Substitutions in a nanobody against a GIY-YIG domain

The surface this nanobody covers is made of a short β-strand, the helices beside it and a few neighboring loops, and it mixes hydrophobic, polar and charged side chains. It belongs to a GIY-YIG domain-containing protein from Euryarchaeota.

Target sequence: MRGIYTLILGLEHVIRIRVGSIGEILFPEGYYAYTGSARGPGGFKRISRHVAVMNGDNSTRRWHIDYLLPHATLRDVITTATDMDLECEAAKRIGAYCISVPRFGCTDCRCPSHLHYSSSYTEMLSACRKAHRDLLRDL

Starting nanobody: EVQLVESGGGLVQPGGSLTLSCAASGFTFSIWLMAWYRQAPGKKRELVAFITSGGSTLYMDSVKGRFTISRDNAKNSVYLQMNSLRAEDTAVYYCAAQSGNFGPGSWGQGTLVTVSS

Modelled complex:
């Protein structure tokens, strides 16, 4: 699988976490959409790494998301198969409906955020599905 | 206490099928990602497939199209339907929840699948 993915994460309780160079962030209870890309061979390996960080099988804290994952449950995954560099576009589309966590995941790009929040699972799932459905159609 | 009990393994010929089952207890099953891992002799344990609480699935490339993961939240169970089995699928198969690597009993005994002529 090559392309763009969005992880829908659940956070069962509010938590304050120091996230690398961003600093401390207060994460309210609710749902988070993390958008990334799987452009390497086998796409599956990137998502498997995220699961390993969530499960404690990987203790590396290299990316911003690595600090949040151990505290979250993985509720859903949405993917778009493409070789195009559309990670930021997918994130921007989700941000039209859900609250951005400023500069999260933006070390190597200029988009506002790759992590978005909603207190509603239905709103989050709908926003992520729409973003991915429209991703290739609107380009 | 979290318990995960795998079953359904056995000896099968290439091209054959098996269904693995995993009975879970000690946690709120319906909200957790469930996964199957396998460990072949001399190899690291590797993720084979997972299913989220929302029903989304992901498979390693070598099993996609041959294996199907499913869950039954009413029975606290996860399944792996394995079709078109190959020799390289020989391994001990383990199920896991996202938090199954924390605390006592994170891994069960597994269930052995041997694919051989």
């Amino acid at each position: 699988m090559r392309g763009i993915y969005t992880l829908i994460l659940g956070l069962e309780h509010v938590i304050r976490i120091r996230v690398g160079s961003i600093g401390e962030i207060l994460f309210p209870e609710g749902y988070y959409a993390y958008t990334g890309s799987a452009r390497g061979p086998g796409g599956f390996k990137r998502i498997s790494r995220h699961v390993a960080v969530m499960n404690g099988d990987n203790s590396t804290r290299r990316w911003h998301i690595d600090y949040l994952l151990p505290h979250a449950t993985l509720r859903d995954v949405i993917t778009t198969a493409t070789d195009m560099d559309l990670e930021c576009e997918a994130a921007k589309r989700i941000g039209a409906y859900c609250i951005s966590v400023p500069r999260f995941g933006c070390t190597d790009c200029r988009c506002p955020s790759h992590l978005h929040y909603s207190s509603s699972y239905t709103e989050m799932l709908s926003a992520c599905r729409k973003a991915h459905r429209d991703l290739l159609r609107d380009l | 206490e979290v318990q995960l009990v795998e079953s359904g393994g056995g000896l099968v010929q290439p091209g054959g099928s098996l269904t693995l089952s995993c009975a879970a207890s000690g946690f709120t099953f319906s909200i957790w990602l469930m996964a199957w891992y396998r460990q072949a002799p001399g190899k690291k344990r590797e993720l084979v497939a997972f299913i989220t609480s929302g029903g989304s699935t992901l498979y390693m490339d070598s099993v996609k199209g041959r294996f199907t993961i499913s869950r039954d939240n009413a029975k606290n169970s996860v399944y792996l339907q394995m079709n078109s089995l190959r020799a390289e699928d020989t391994a001990v198969y383990y199920c896991a929840a996202q938090s199954g690597n924390f605390g006592p009993g994170s891994w069960g005994q597994g269930t052995l699948v041997t694919v051989s002529s």

Residues are numbered sequentially along each chain, not by an antibody scheme. All structures and effects here come from comparing computed models of the complex, and none is measured. Each candidate is made from the best design so far, called the reference, and judged against it.

The first candidate, W32R, is predicted to improve binding. The starting nanobody has no reliable placement on the target, but with Arg32 in CDR1 it settles, forming a salt bridge with target Glu12 and packing against target Thr73. Arginine probably suits the spot because it offers both a long stem for packing and a positive charge that tryptophan lacks. This candidate becomes the reference.

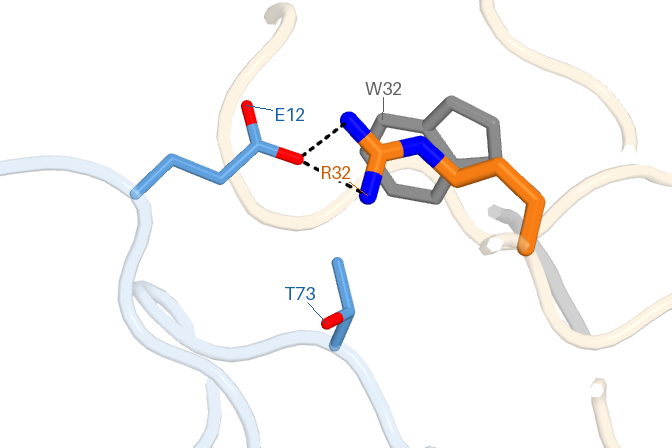
W32R, with the old side chain in gray, the new one in orange, and target Glu12 and Thr73 in blue. Only one of the repeated predictions is pictured each time, with dashes for its possible hydrogen bonds; some don't hold up in repeat predictions, and the text doesn't count them.

With T52S, predicted affinity is far lower. In CDR2, Thr52 lies against the target strand at Leu74, Arg75 and Asp76 and hydrogen-bonds to the backbone of Arg75. Serine keeps the hydroxyl, yet the model can no longer place the binder with confidence. The missing methyl group likely supplies packing and holds the hydroxyl in position, and Thr52 stays.

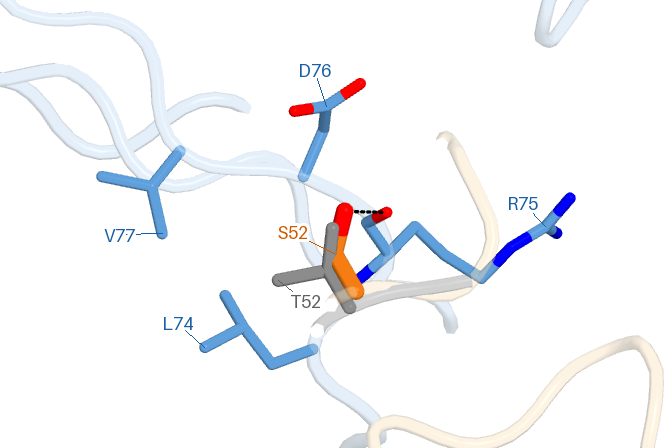
T52S beside target Leu74, Arg75, Asp76 and Val77.

The CDR3 combination G100R+N101D+F102G is computed to be favorable. Binder Gly100 only grazes the target, whereas Arg100 forms a salt bridge with target Glu12. Binder Asn101 rests on target His71 and binder Phe102 has no steady partner; their replacements both make main-chain hydrogen bonds with target Pro70. Binder Ser56 also gains packing on target Val77. Added charge pairing or a more pliable loop could explain the gain, and all three substitutions are carried forward.

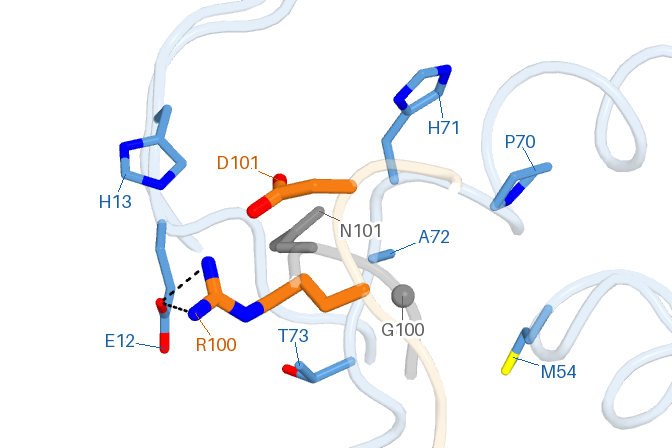
N101D and G100R near target Glu12, Pro70, His71 and Thr73.

I31Y+L33F+S56L is predicted to impair binding severely. In the reference, binder Ile31 makes only light contact, binder Leu33 sits on target Leu74, and binder Ser56 hydrogen-bonds to target Asp76 and the backbone of target Val77. The candidate has no dependable bound arrangement. All three side chains grow and a hydroxyl disappears, so crowding and lost hydrogen bonds are both plausible causes. The reference is unchanged.

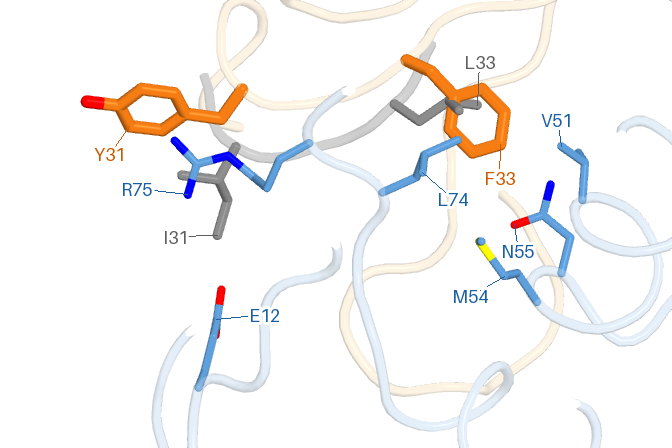
L33F and I31Y with target Glu12, Val51, Leu74 and Arg75.

The modelled interaction gets much weaker with T52D+L58N+R100S+P104T, which is set aside. Its position is too uncertain to describe, but the old contacts suggest why. The binder gives up the fit of Thr52 against the strand, the hydrophobic contact of Leu58 with target Phe44 and Ile47, and the salt bridge from Arg100. Its Pro104, which merely brushes target Asn55, has less contact to lose.

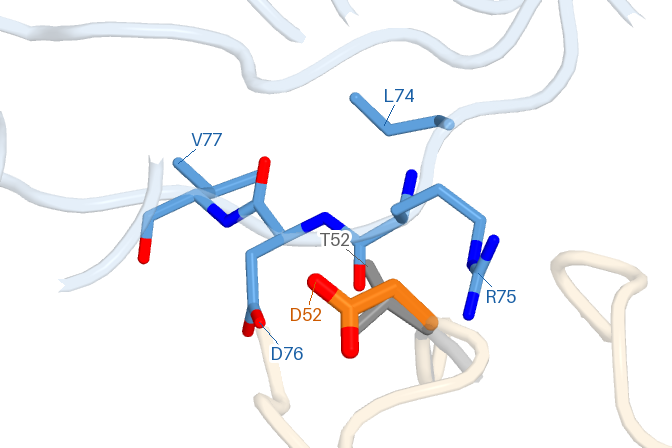
T52D laid onto the reference pose, beside target Leu74, Arg75, Asp76 and Val77.

The candidate D101N+P104L is predicted to bind more tightly. In CDR3, Asn101 packs against target His13 and hydrogen-bonds to it, replacing the main-chain bond to target Pro70, while Leu104 makes fuller contact with target Asn55 than proline does. Framework Tyr37 gains a hydrogen bond to target Asp57. These gains apparently outweigh lost backbone bonds at binder Ser99 and Gly102 and some lost packing at binder Phe50. Both substitutions enter the reference.

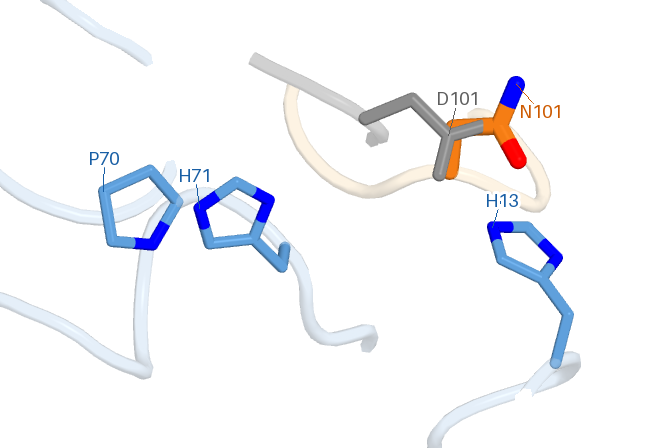
D101N with target His13, Pro70 and His71.

L33H+F50Y+S53T+N101T is computed to be strongly unfavorable and is not kept. Binder Leu33 and Phe50 cover target Leu74 in the reference, with the phenylalanine also reaching target Val51, and binder Ser53 and Asn101 hydrogen-bond to target Arg75 and His13, respectively. No trustworthy complex emerges after the change. Polar groups on the hydrophobic patch may be costly, although their effect cannot be separated from that of the two threonines.

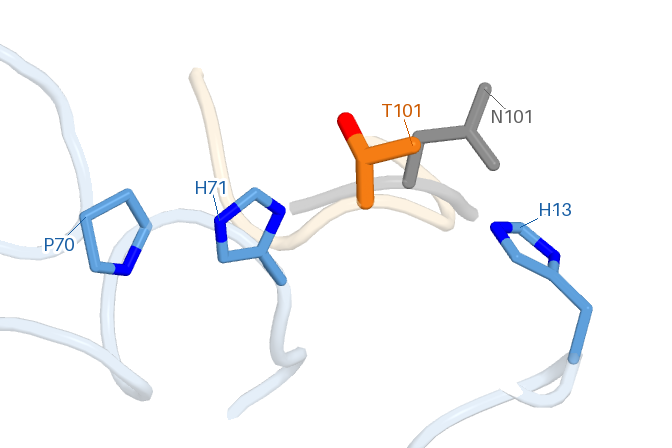
N101T superimposed on the reference pose, near target His13, Pro70 and His71.

Predicted affinity is far higher for L33M+Y59F+R100G+L104P. In CDR1, the flexible Met33 spans target Val51 and Leu74, where leucine packs only on the latter. Binder Phe59 lightly touches target Phe44, whereas tyrosine has no steady contact. The CDR3 reversions surrender the Arg100 salt bridge and the Leu104 packing.

The whole binder also shifts, bringing its Ile31 against target Glu12 and its framework Leu47 against target Phe44 and Ser48, while its Tyr37, Ser53 and Ser56 each lose a hydrogen bond. Better coverage of the hydrophobic helix face is a reasonable explanation, but no single substitution can take the credit. All four pass into the reference.

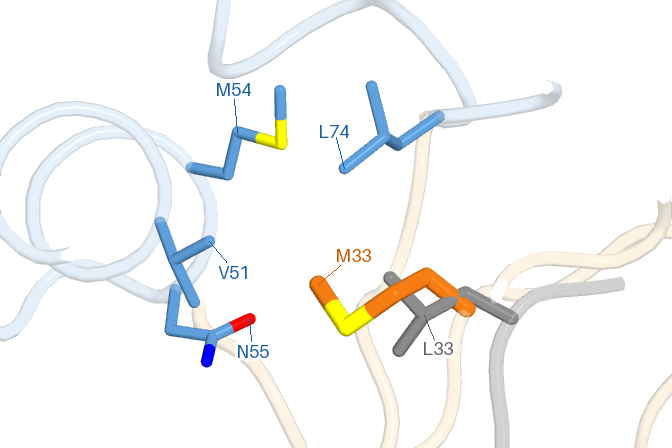
L33M among target Val51, Met54, Asn55 and Leu74.

T52I+F59Y+G100D+N101D is predicted to bind far more weakly and is discarded. The model finds no convincing placement for it. Of the binder residues replaced, only Thr52 makes substantial contact, and isoleucine copies its branching without the hydroxyl that can bond to the target backbone. The two aspartates may also be repelled by target Glu12.

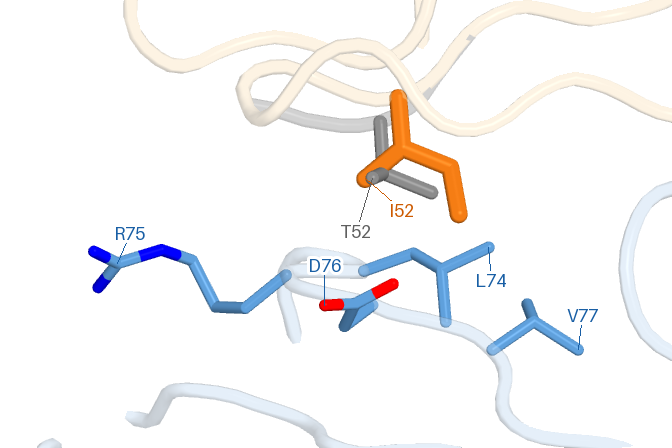
T52I next to target Leu74, Arg75, Asp76 and Val77.

For M33I+S56N+G102F+G105E, the modelled interaction becomes much weaker, so the reference stands. Each replaced binder residue has a role: Met33 covers the hydrophobic patch, Ser56 holds the strand, and Gly102 and Gly105 make main-chain bonds with target Pro70 and Asn55. The candidate's binding geometry is unresolved, perhaps because so many parts of the interface are disturbed at once.

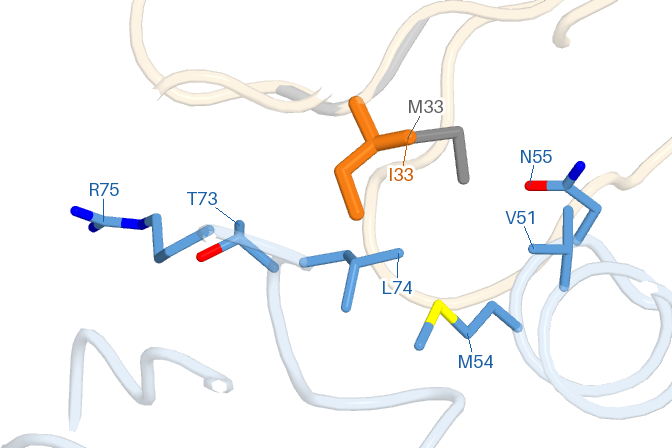
M33I overlaid on the reference pose, with target Val51, Met54, Asn55 and Leu74.

G54A+N101H is predicted to impair binding and is not adopted. In CDR2, Ala54 keeps glycine's main-chain bond with target Arg75 and adds packing on target Asp76. Binder Ser53 gains contacts, but binder Ser56 trades its packing and its bond to the backbone of target Val77 for a bond to target Asp76. Binder position 101 remains marginal. The added methyl may nudge CDR2 along the strand, though the histidine could also contribute.

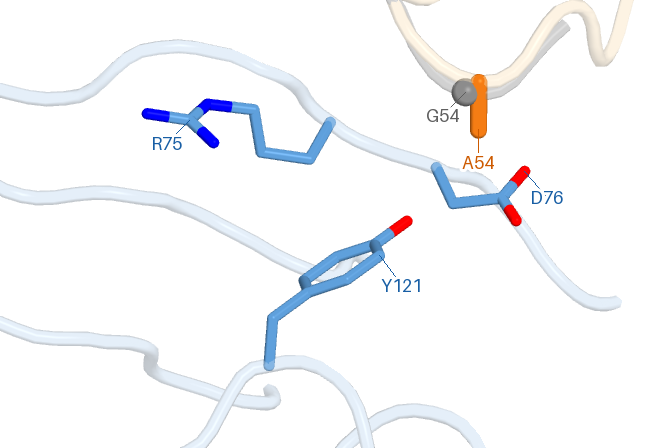
G54A with target Arg75, Asp76 and Tyr121.

G105R lowers predicted affinity. Arg105 in CDR3 packs on target Asn55 and forms a salt bridge with target Asp57, but glycine's main-chain bond to Asn55 disappears. So do the bond from binder Gly102 to target Pro70 and some packing by binder Ile31 and Met33. The new charge pair seems not to repay the disturbance to the loop, and glycine is retained.

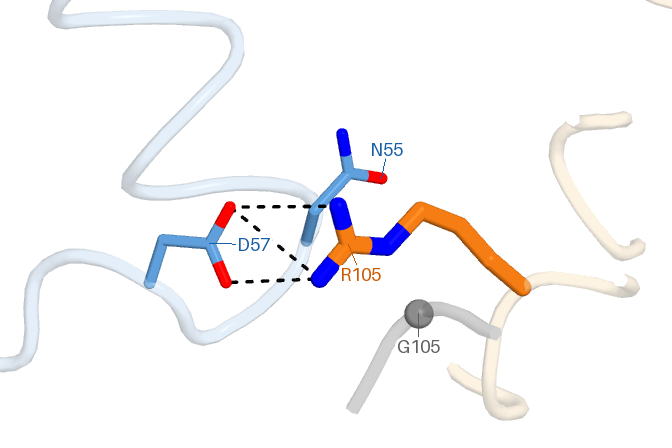
G105R beside target Asn55 and Asp57.

The CDR1 pair I31L+R32Y is computed to be highly unfavorable. Binder Ile31 lies against target Glu12 and Arg75, and binder Arg32 supplies the salt bridge, whereas neither replacement holds a steady contact. The CDR3 glycine bonds to target Pro70 and Asn55 are lost too. The pair is dropped, and the result agrees with the earlier preference for arginine over an aromatic ring at binder position 32.

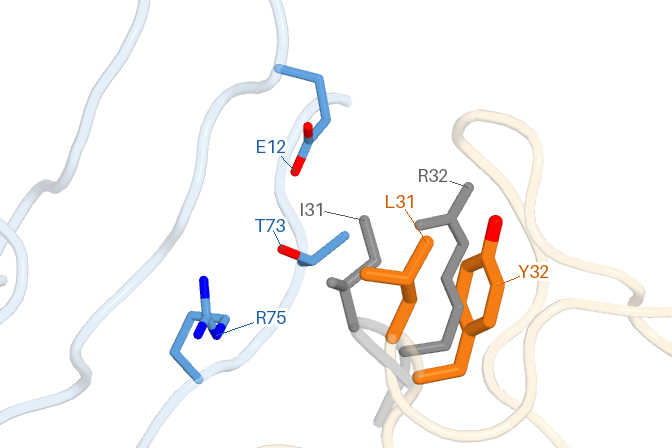
I31L and R32Y with target Glu12, Thr73 and Arg75.

With S53Y+L58K in CDR2, the nanobody is predicted to bind much more weakly. Its Tyr53 packs on target Arg75 and Tyr121, where serine makes little contact. Its Lys58 keeps target Phe44 and reaches target Val77 and Thr79, but leaves target Ile47, and binder Ser56 loses its packing. A charge beside the hydrophobic patch or extra bulk at the strand may be responsible. Neither substitution is kept.

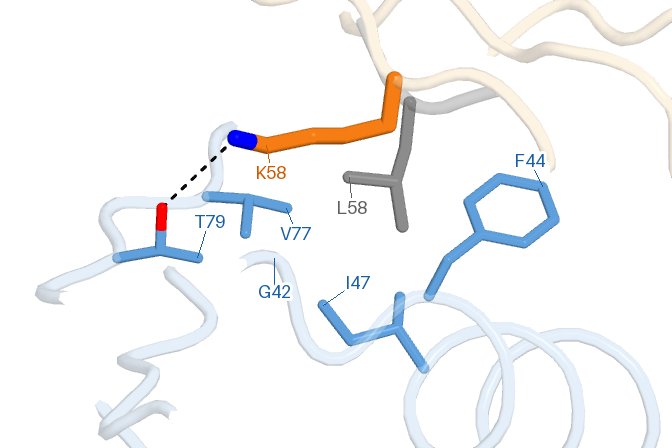
L58K among target Phe44, Ile47, Val77 and Thr79.

Predicted affinity falls sharply with I31P+G102F, leaving the reference in place. Binder Pro31 only skims the target, without isoleucine's packing on target Glu12 and Arg75. Binder Phe102 loses glycine's bond to target Pro70 and hardly reaches target Asn55. Both substitutions restrict the backbone, which may keep the loops from their preferred shapes.

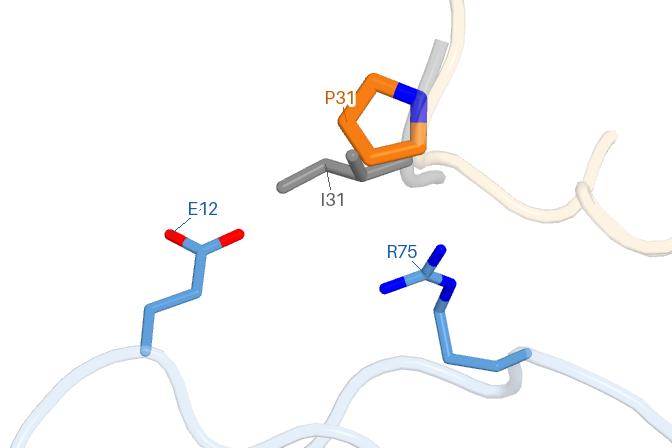
I31P near target Glu12 and Arg75.

Q98I is predicted to impair binding greatly. In CDR3, Gln98 hydrogen-bonds to the backbone of target Ala72 and Leu74 and lies against target Thr73. Isoleucine packs instead on target Val51, Met54 and Asn55, while binder Ile31 and Tyr37 lose contacts. The glutamine amide can both donate and accept hydrogen bonds, and hydrophobic packing apparently cannot replace it, so Gln98 stays.

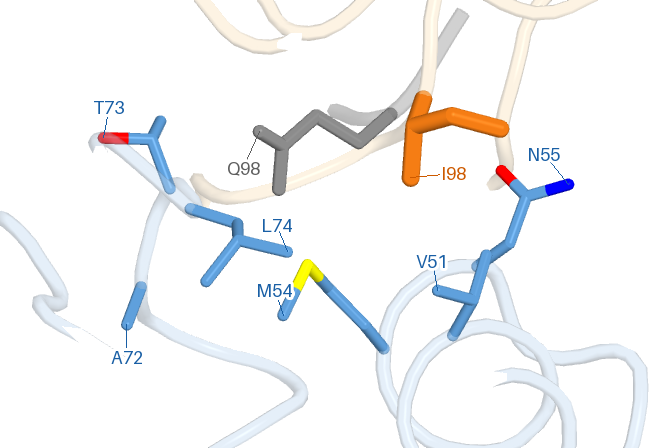
Q98I with target Val51, Met54, Asn55, Ala72, Thr73 and Leu74.

I31Y+G100H makes the modelled interaction far weaker and is rejected. Binder Tyr31 retains only a glancing contact with target Arg75 in place of isoleucine's packing, and binder His100 is as peripheral as the glycine it replaces. CDR2 gains hydrogen bonds but loses packing at Ser56, and binder Gly102 releases target Pro70. The larger rings seem to unsettle the fit while adding little contact of their own.

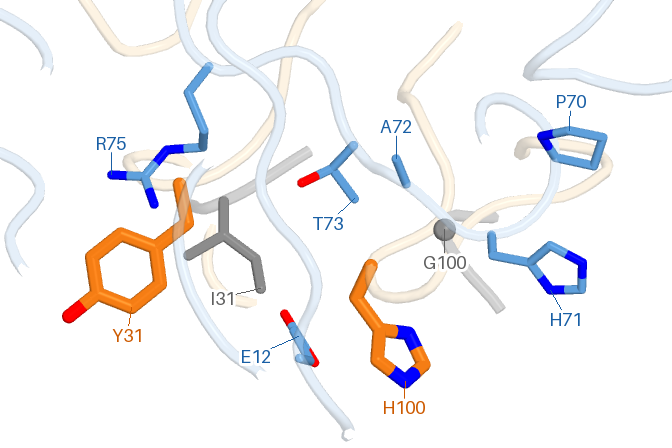
I31Y and G100H near target Glu12, Pro70, Thr73 and Arg75.

S53L+G54N+G100T is computed to be very unfavorable and is not carried forward. Binder Leu53 and Thr100 turn light contacts into packing on target Arg75 and Thr73. Binder Asn54 hydrogen-bonds to target Tyr121 and the backbone of target Arg75, but without glycine's main-chain pairing. Binder Ile31 loses its packing and binder Ser56 its bond to target Val77, suggesting that the new contacts displace more valuable ones.

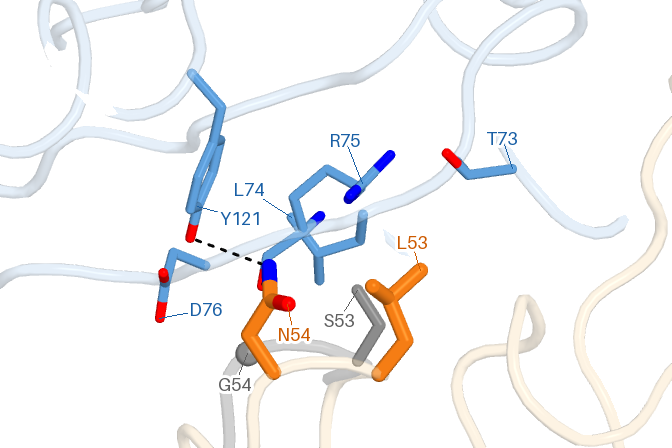
G54N and S53L with target Leu74, Arg75, Asp76 and Tyr121.

The best design overall is the reference established by L33M+Y59F+R100G+L104P. It differs from the start by W32R+L33M+Y59F+F102G, has a confidently modelled interface and is predicted to bind far more tightly.

Its sequence: EVQLVESGGGLVQPGGSLTLSCAASGFTFSIRMMAWYRQAPGKKRELVAFITSGGSTLFMDSVKGRFTISRDNAKNSVYLQMNSLRAEDTAVYYCAAQSGNGGPGSWGQGTLVTVSS

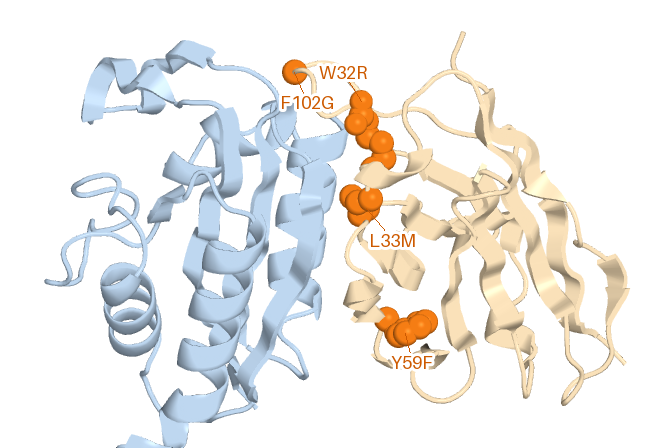
The whole complex, with the target in pale blue, the binder in pale orange and the side chains that differ from the start as orange spheres.

The predictions favor a binder that satisfies the target's backbone from Ala72 to Val77. In the nanobody, Thr52, Gly54, Ser56 and Gln98 do this work. Single substitutions support threonine at 52 and glutamine at 98, while combined ones suggest keeping 53, 54 and 56 small. At target Glu12, the models favor a positive partner, binder Arg32, with Ile31 packed alongside.

The hydrophobic patch of target Phe44, Ile47, Val51 and Leu74 is best covered by nonpolar side chains, here binder Met33, Leu47, Phe50, Leu58 and Met60. In CDR3, glycines at 102 and 105 let the main chain reach target Pro70 and Asn55, while framework Tyr37 and Trp107 meet target Asn55 and Asp57. The predictions argue against polar groups on the hydrophobic patch, bulk in the close-fitting loops, and new side-chain contacts gained at the expense of these backbone hydrogen bonds.